# Changing a nanobody against the endonuclease VapC

A helical tyrosine, set among hydrophobic and charged residues, marks the site studied here on the tRNA(fMet)-specific endonuclease VapC from Methanobrevibacter. The binder is a 119-residue nanobody. Every structure is modelled, and every verdict on binding is a prediction drawn from those models rather than a measurement.

Target sequence: MSKPYFLDTSFIIAYAIATDNHHIKTEHLEDIILNNPCHINNGILNECITVSYNKTKSLKISQEVYYIIIDNFKILNEYNIVNYNAKTMDLFNKHNGKLSFTDSGIITTMKENNIFDLLTFDTQFKKENSINVIDK

Starting nanobody: QVQLVESGGGLVQPGGSLRLSCAASGSTSPPTSTGWYRQAPGEQRESVASMTYNGQTDYADSVKGRFTISRDNAKNTVALQMNSLKPEDTAVYYCHALGRHRLRILEYWGQGTQVTVSS

Computed backbone of the complex, before any changes:
């Protein structure tokens, strides 16, 4: 029985790009990605493309990241969530800005879609008790 | 492990032609992208020509109509036919490939081959 997972930029870049500092940590998490439905939102798509280019200076690698995402992950449209911005601003305030607005939007998107497991290497997410951080 | 080895570089007069070849060894699957970059002395490395898995090509504006990339999947080779060569085409030319293992991106570079266009 599969269960839904959410991915953030830190995890996706670490998994896809061998030169990332966290690449090796993704080895034991690969089965999760291959065997379960994986989700992102539009904010994460936008961030992955920009970060992959800034990290590699390669449009070809950024294009590969784009197609990996489009072909294998489901993109949840956070702007279909009623009061998305207000809910996200509440989370941003709850965490005193230590989670970015984009990262706070991940939590909003996860809660509204009943997804509770997040693959990330950003330890700030561990302060949010409504989600389970998977980094090993 | 994949290794890329270029050949076919050399000295040629303006207006001449050269054919570069890149042989891949150790590969078990076709690349998602393959192509050629070049770097002239004191300059940044730039993309020259590329080809995707499904055969879509892209060329730098400075070489369109003069250079043609082609691929032989049975031999794991990619070639760059360079016609109407100009002194500004003088550079080290590098073979480049992207592959995937599962959802991981693998990047490979050749050692480079010198192309010199002068009289």
């Amino acid at each position: 029985m599969s269960k839904p997972y959410f991915l953030d930029t830190s995890f996706i870049i670490a998994y896809a790009i061998a030169t990332d500092n966290h690449h090796i940590k993704t080895e034991h998490l690969e089965d999760i990605i291959l065997n379960n439905p994986c989700h992102i939102n539009n904010g994460i798509l936008n961030e992955c493309i920009t970060v992959s280019y800034n990290k590699t200076k390669s449009l070809k690698i950024s294009q590969e990241v784009y197609y990996i995402i489009i072909d294998n992950f489901k993109i949840l449209n956070e702007y279909n969530i009623v009061n998305y911005n207000a809910k996200t601003m509440d989370l941003f305030n709850k965490h005193n800005g230590k989670l970015s607005f984009t990262d706070s939007g991940i939590i909003t998107t996860m809660k509204e879609n009943n997804i509770f497991d997040l693959l990330t290497f950003d330890t700030q997410f561990k302060k949010e008790n409504s989600i389970n951080v998977i980094d090993k | 492990q994949v290794q890329l080895v270029e050949s076919g570089g050399g000295l040629v007069q303006p207006g001449g032609s050269l054919r570069l070849s890149c042989a891949a060894s150790g590969s078990t699957s076709p690349p998602t992208s393959t192509g050629w970059y070049r770097q002239a002395p004191g300059e940044q490395r730039e993309s020259v020509a590329s080809m995707t898995y499904n055969g879509q090509t892209d060329y730098a504006d400075s070489v369109k109509g003069r250079f043609t990339i082609s691929r032989d999947n049975a031999k794991n080779t990619v070639a760059l036919q360079m016609n109407s060569l100009k002194p500004e085409d003088t550079a080290v030319y590098y073979c480049h490939a992207l592959g995937r293992h599962r959802l991981r991106i693998l990047e490979y570079w050749g050692q480079g081959t010198q192309v010199t266009v002068s009289s």

Residues are numbered sequentially along each chain, not by an antibody scheme. At the start, most contact comes from CDR3, the third of the nanobody's complementarity-determining loops. Every change is made in the nanobody, and each mutant is compared with the parent, the best design so far.

## Mutant 1: position 103

The predicted effect of changing leucine 103 to methionine, in CDR3, is positive. Leucine rests against target Tyr15, Ile68, Asn72 and Phe73; methionine keeps these neighbours and also reaches Ile33 and Leu34. Its longer, flexible chain probably fills this largely hydrophobic pocket better. Nearby, binder Arg100 gains a salt bridge to target Asp71, and the backbone of binder Arg102 gains a hydrogen bond to target Tyr15. This mutant becomes the parent.

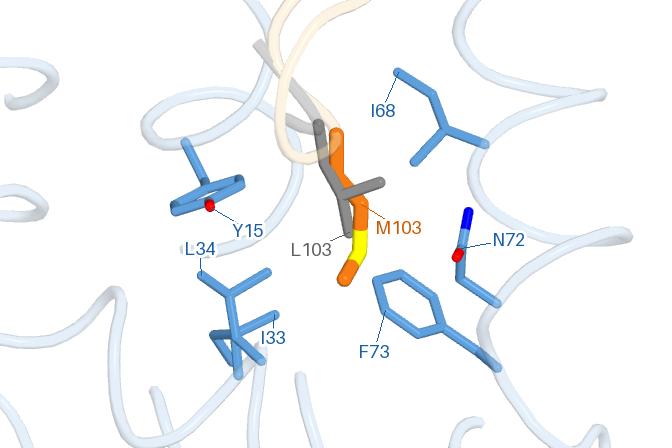
Leucine 103 (gray) to methionine (orange), with target Tyr15, Ile33, Leu34, Ile68, Asn72 and Phe73 in blue. Here and below, any dashes link polar atoms that lie close in one sampled model; the text follows the consensus of the predictions, so the two can differ.

## Mutant 2: position 103

Were the binder to change methionine 103 to phenylalanine, the expected result would be a large loss of binding. The ring touches the same target residues, but hydrogen bonds from binder Arg102 and Arg104 to target Tyr15 disappear. A rigid, bulky side chain may fit only by displacing the surrounding loop. Met103 stays.

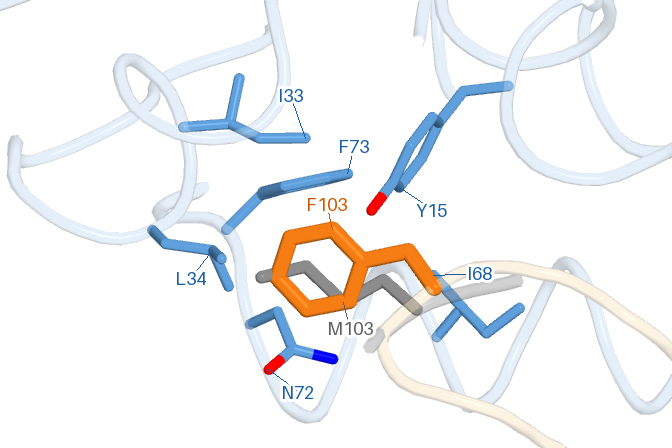
Methionine 103 to phenylalanine, with target Tyr15, Ile33, Leu34, Ile68, Asn72 and Phe73.

## Mutant 3: position 53

Tyrosine 53 to arginine, in CDR2, versus the parent: the mutant is predicted to bind more weakly. Tyrosine has no stable contact, whereas arginine pairs with target Glu64, lies against Tyr67 and hydrogen-bonds through its backbone to Gln63.

The interface rearranges, however. Target Lys60 trades hydrogen bonds with binder framework residues Tyr37 and Ser47 for contacts with binder Ser33 and His96, and binder Thr32 stops packing against target Glu64. The shift apparently costs more than it gains, and the parent stands.

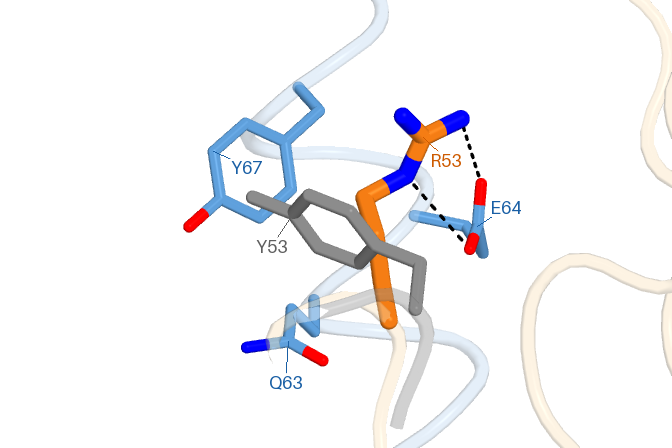
Tyrosine 53 to arginine, with the old binder laid onto the new pose beside target Gln63, Glu64 and Tyr67.

## Mutant 4: position 104

The computed effect of changing arginine 104 to glycine is strongly negative. This CDR3 arginine lies along target Tyr15 and His23, hydrogen-bonds to Thr26 and the Tyr15 backbone, and forms a salt bridge with Glu30. With glycine, the binder cannot be placed reliably. Removing the side chain probably takes away an anchor while loosening the loop. Arg104 stays.

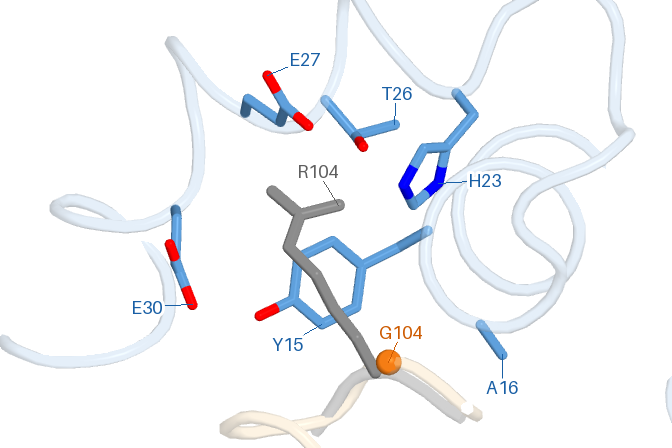
Arginine 104 to glycine, with target Tyr15, Ala16, His23, Thr26, Glu27 and Glu30.

## Mutant 5: positions 28, 98 and 103

Were the binder to change threonine 28 to isoleucine, leucine 98 to isoleucine and methionine 103 to glycine, predicted binding would fall. Position 28, in CDR1, has no lasting contact either way. Position 98, in CDR3, keeps target Lys60 but exchanges Ile61 for Glu64, while binder Ile105 picks up target Ile61. Gly103 only grazes the pocket, and the framework hydrogen bonds to target Lys60 vanish. The emptied pocket is a plausible cause, though the changes are not separated. None is kept.

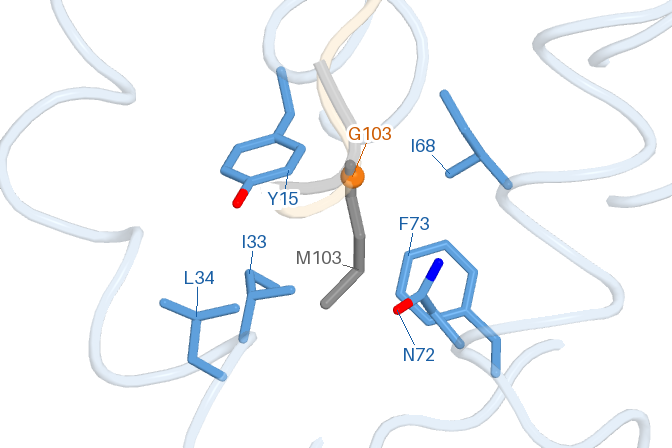
Methionine 103 to glycine, with target Tyr15, Ile33, Leu34, Ile68, Asn72 and Phe73.

## Mutant 6: position 50

So, serine 50 to lysine versus the parent: modelled binding is weaker. The CDR2 serine just brushes target Lys60, and lysine finds no steady partner. Binder Tyr37 and Ser47 lose their hydrogen bonds to target Lys60, and binder Leu98 leaves target Ile61. Extra bulk and a like charge beside the target's lysine may be responsible. Ser50 stays.

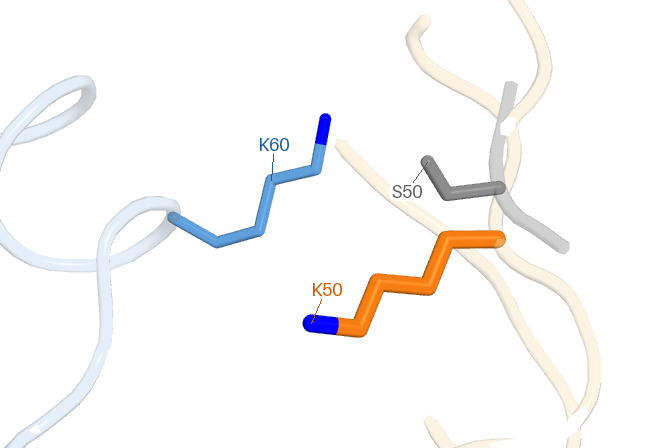
Serine 50 to lysine, with target Lys60.

## Mutant 7: positions 53, 54 and 100

The joint effect of tyrosine 53 to arginine, asparagine 54 to aspartate and arginine 100 to serine on predicted binding is positive. Binder Arg100 gives up its salt bridges to target Glu64 and Asp71; serine instead hydrogen-bonds to Glu64 and still touches Ile68. In CDR2, previously unengaged at these positions, Arg53 takes over target Asp71 and leans on target Tyr67, which binder Asp54 skims. Binder Ser47 loses its bond to target Lys60.

Arg53 alone is unfavourable in mutant 3, so context matters: removing Arg100 may free the target's aspartate for it. All three changes enter the parent.

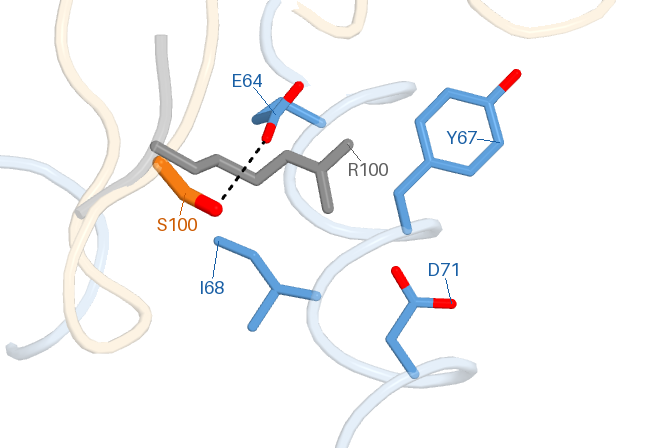
Arginine 100 to serine, with target Glu64, Tyr67, Ile68 and Asp71.

## Mutant 8: position 52

Were the binder to change threonine 52 to asparagine, the result would be an improvement in predicted binding. This CDR2 threonine lightly touches target Tyr67, and asparagine brushes Gln63 as well. Binder Ser47 regains its hydrogen bond to target Lys60. With direct contact so faint, the benefit may come from better seating of the framework. Asn52 is carried forward.

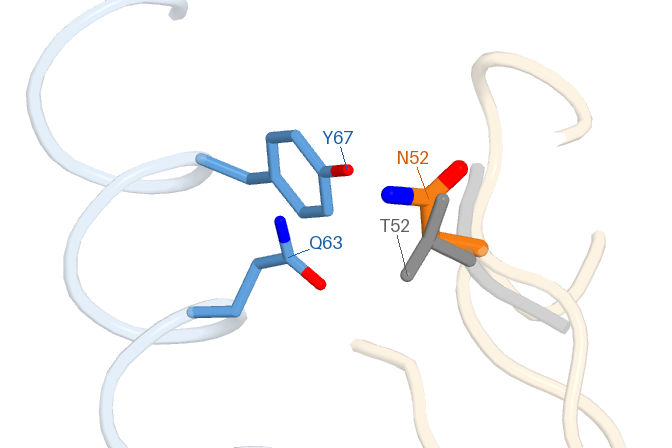
Threonine 52 to asparagine, with target Gln63 and Tyr67.

## Mutant 9: positions 53, 54 and 102

Arginine 53 to isoleucine, aspartate 54 to glycine and arginine 102 to proline, versus the parent: the mutant is predicted to bind far more weakly. No dependable arrangement emerges, so its contacts are unknown. Isoleucine cannot replace the salt bridge to target Asp71. Binder Arg102 normally lies against target Glu30 and Leu34 and bonds through its backbone to Tyr15, a geometry that proline could distort. Blame cannot be assigned to any one change, and all are dropped.

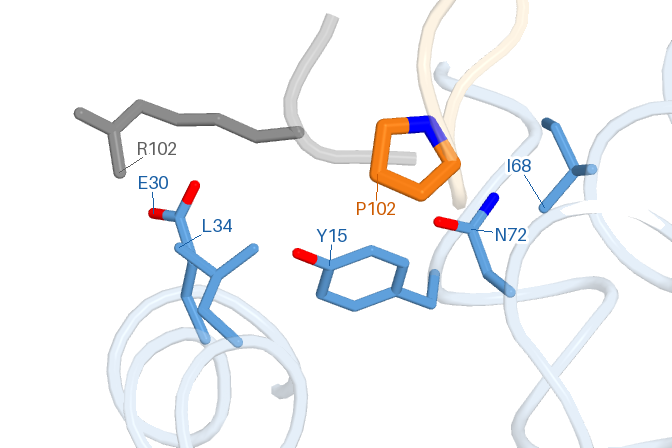
Arginine 102 to proline, with the mutant laid onto the parent's pose beside target Tyr15, Glu30, Leu34, Ile68 and Asn72.

## Mutant 10: position 34

The effect of changing threonine 34 to valine on computed binding is roughly neutral. These similarly sized side chains make no stable target contact from this CDR1 position, so swapping a hydroxyl for a methyl seems to matter little. The parent keeps Thr34.

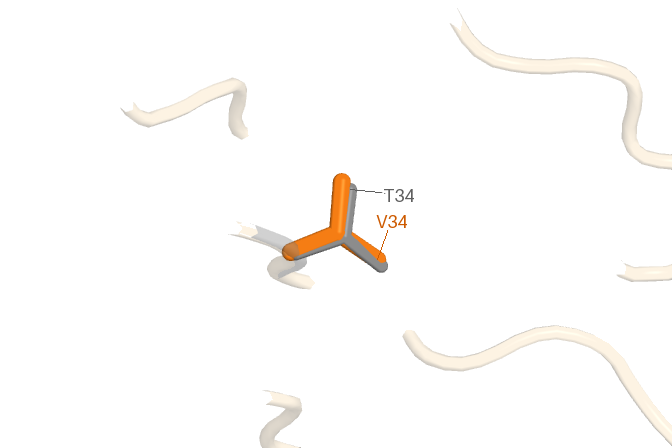
Threonine 34 to valine, with no target residue close enough to draw.

## Mutant 11: position 101

Were the binder to change histidine 101 to valine, little difference in binding would be expected. Despite its place in CDR3, neither residue engages the target consistently. The bond from binder Ser47 to target Lys60 disappears, suggesting that it is not decisive alone and cannot fully explain mutant 8. His101 stays.

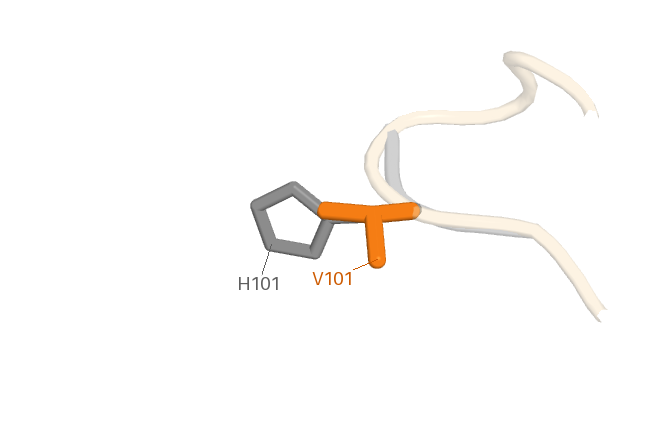
Histidine 101 to valine, with no target residue near enough to show.

## Mutant 12: position 31

So, proline 31 to lysine versus the parent: they are predicted to bind about equally. Neither CDR1 residue holds a target contact, so the added charge has no steady partner there. Binder Thr32 gains packing against target Glu64 without evident benefit. Pro31 stays.

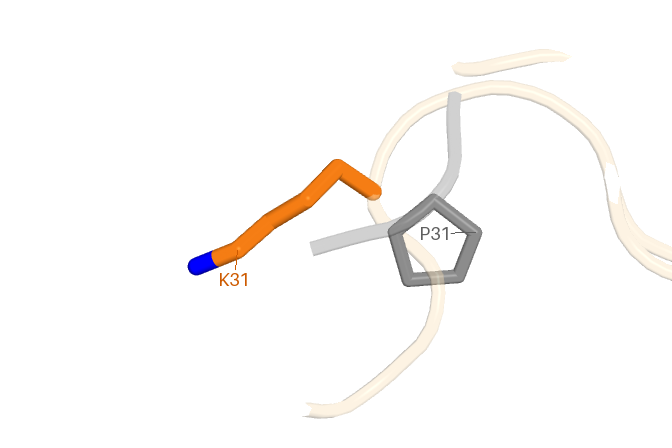
Proline 31 to lysine, with no target residue within drawing range.

## Mutant 13: position 32

The predicted effect of changing threonine 32 to serine is essentially neutral. Both hydrogen-bond from CDR1 to target Glu64 and sit against Tyr67. They share a hydroxyl, and threonine's extra methyl appears dispensable. The parent retains Thr32.

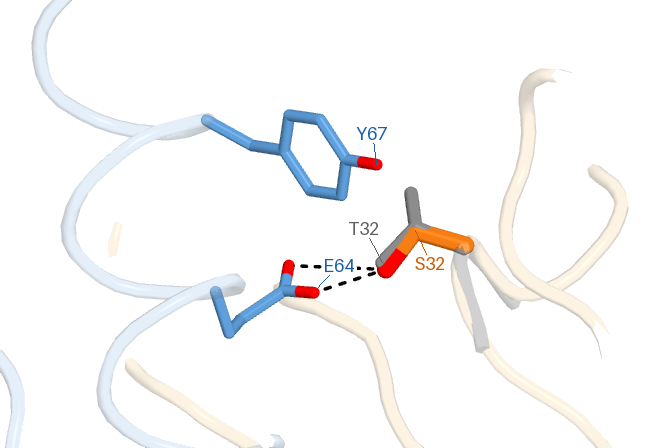
Threonine 32 to serine, with target Glu64 and Tyr67.

## Mutant 14: positions 100, 102 and 105

Were the binder to change serine 100 to alanine, arginine 102 to tyrosine and isoleucine 105 to leucine, modelled binding would drop sharply. Ala100 loses the backbone hydrogen bond to target Glu64. Tyr102 keeps target Leu34 but loses Tyr15 and Glu30. Leu105 preserves the backbone pairing with target Ala16, while its packing moves from Ala16, Glu64 and Ile68 to Ile61 and Glu64.

Binder Leu98 gains target Glu64, but binder Met103 leaves target Leu34, and binder Arg104 loses its hydrogen bonds to target Tyr15 and Thr26. The changes together seem to unseat CDR3, and none is kept.

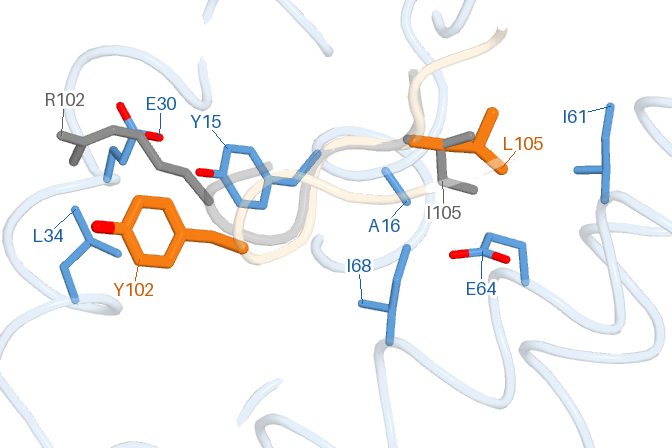
Isoleucine 105 to leucine and arginine 102 to tyrosine, with target Tyr15, Ala16, Glu30, Leu34, Ile61, Glu64 and Ile68.

## Mutant 15: position 104

Arginine 104 to tyrosine versus the parent: predicted binding is much weaker. The ring lies against target Tyr15, Ala16 and His23, but reproduces neither arginine's hydrogen bonds nor its salt bridge to Glu30. Binder Met103 also loses target Ile68. Together with mutant 4, this suggests that the position needs arginine's charged, hydrogen-bonding tip as well as bulk. Arg104 remains.

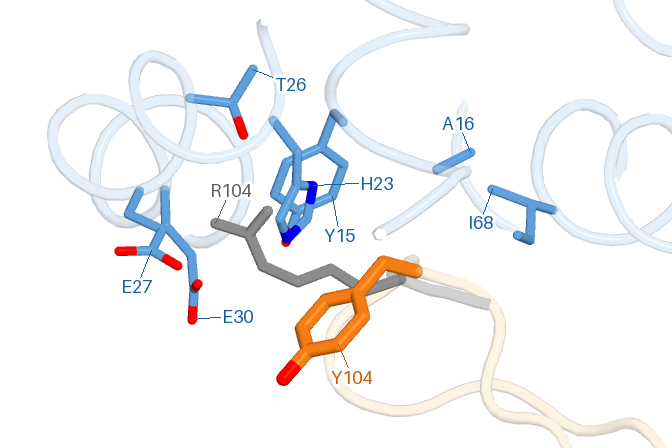
Arginine 104 to tyrosine, with target Tyr15, Ala16, His23, Thr26, Glu27, Glu30 and Ile68.

## Mutant 16: position 100

The computed effect of returning serine 100 to arginine is strongly negative. Salt bridges to target Glu64 and Asp71 replace the backbone hydrogen bond to Glu64. Meanwhile, binder Arg102 and Arg104 lose their hydrogen bonds to target Tyr15, and binder Met103 slips off target Leu34.

Arg100 coexists with those contacts in mutant 1, so the difficulty may be crowding near target Asp71 now that binder Arg53 is present. This reversal isolates the value of Ser100 in the present parent, and it stays.

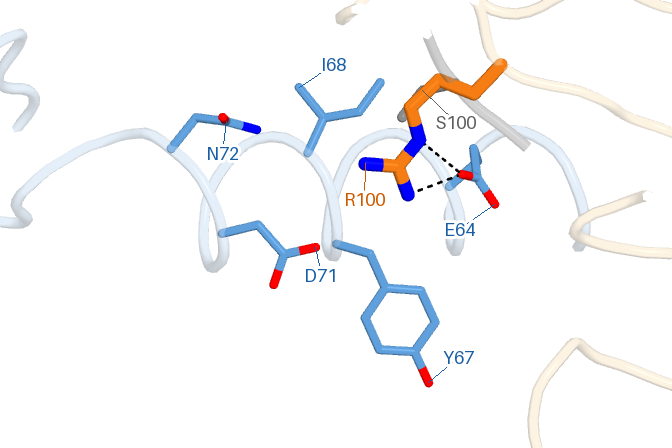
Serine 100 to arginine, with target Glu64, Tyr67, Ile68, Asp71 and Asn72.

## Mutant 17: position 53

Were the binder to change arginine 53 to phenylalanine, a loss of binding would be expected. Arginine's contacts with target Tyr67 and Asp71 go, and the ring finds no stable substitute. The framework bonds to target Lys60 also break, although binder Thr32 and Ser100 gain contact with target Glu64. The charge pair probably helps hold this side of the interface. Arg53 stays.

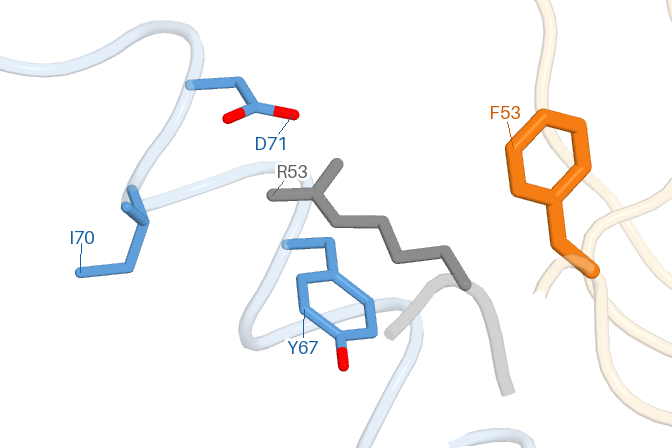
Arginine 53 to phenylalanine, with target Tyr67, Ile70 and Asp71.

## The resulting design

The best design is mutant 8, predicted to bind far better than the start. It carries leucine 103 to methionine, tyrosine 53 to arginine, asparagine 54 to aspartate, arginine 100 to serine and threonine 52 to asparagine.

Final nanobody: QVQLVESGGGLVQPGGSLRLSCAASGSTSPPTSTGWYRQAPGEQRESVASMNRDGQTDYADSVKGRFTISRDNAKNTVALQMNSLKPEDTAVYYCHALGSHRMRILEYWGQGTQVTVSS

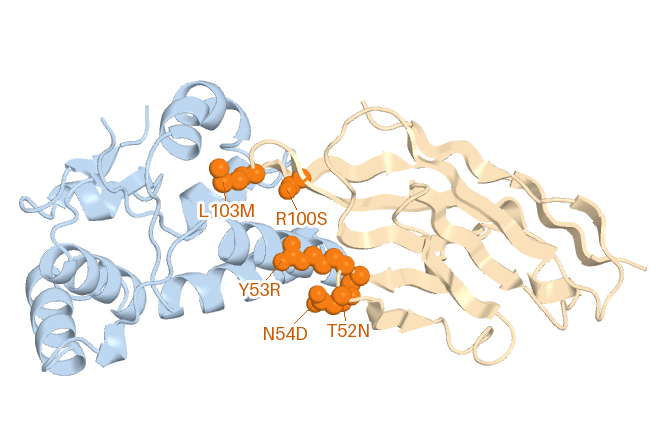
The final complex, with the target pale blue, the binder pale orange and side chains that differ from the start as orange spheres.

## What this target wants from a binder

The predictions favor a CDR3 seated around target Tyr15. Binder position 103 suits a long, flexible hydrophobic side chain, with methionine the best tried, and position 104 suits an arginine reaching target Thr26 and Glu30. Binder Arg102 and Ile105 flank them with packing and backbone hydrogen bonds, although neither is tested alone.

Along the target helix bearing Glu64 and Asp71, the models prefer a small serine at binder position 100 combined with arginine at 53, plus asparagine at 52. Either threonine or serine serves at 32. Binder Tyr37, Ser47 and Leu98 hold target Lys60, while the changes tried at binder positions 31, 34 and 101 make little difference.

The predictions argue against phenylalanine at 103, and probably glycine too; against replacing Arg104; against lysine at 50; and against arginines at both 53 and 100. A new salt bridge or a larger side chain tends to fare poorly when the surrounding hydrogen bonds are lost with it.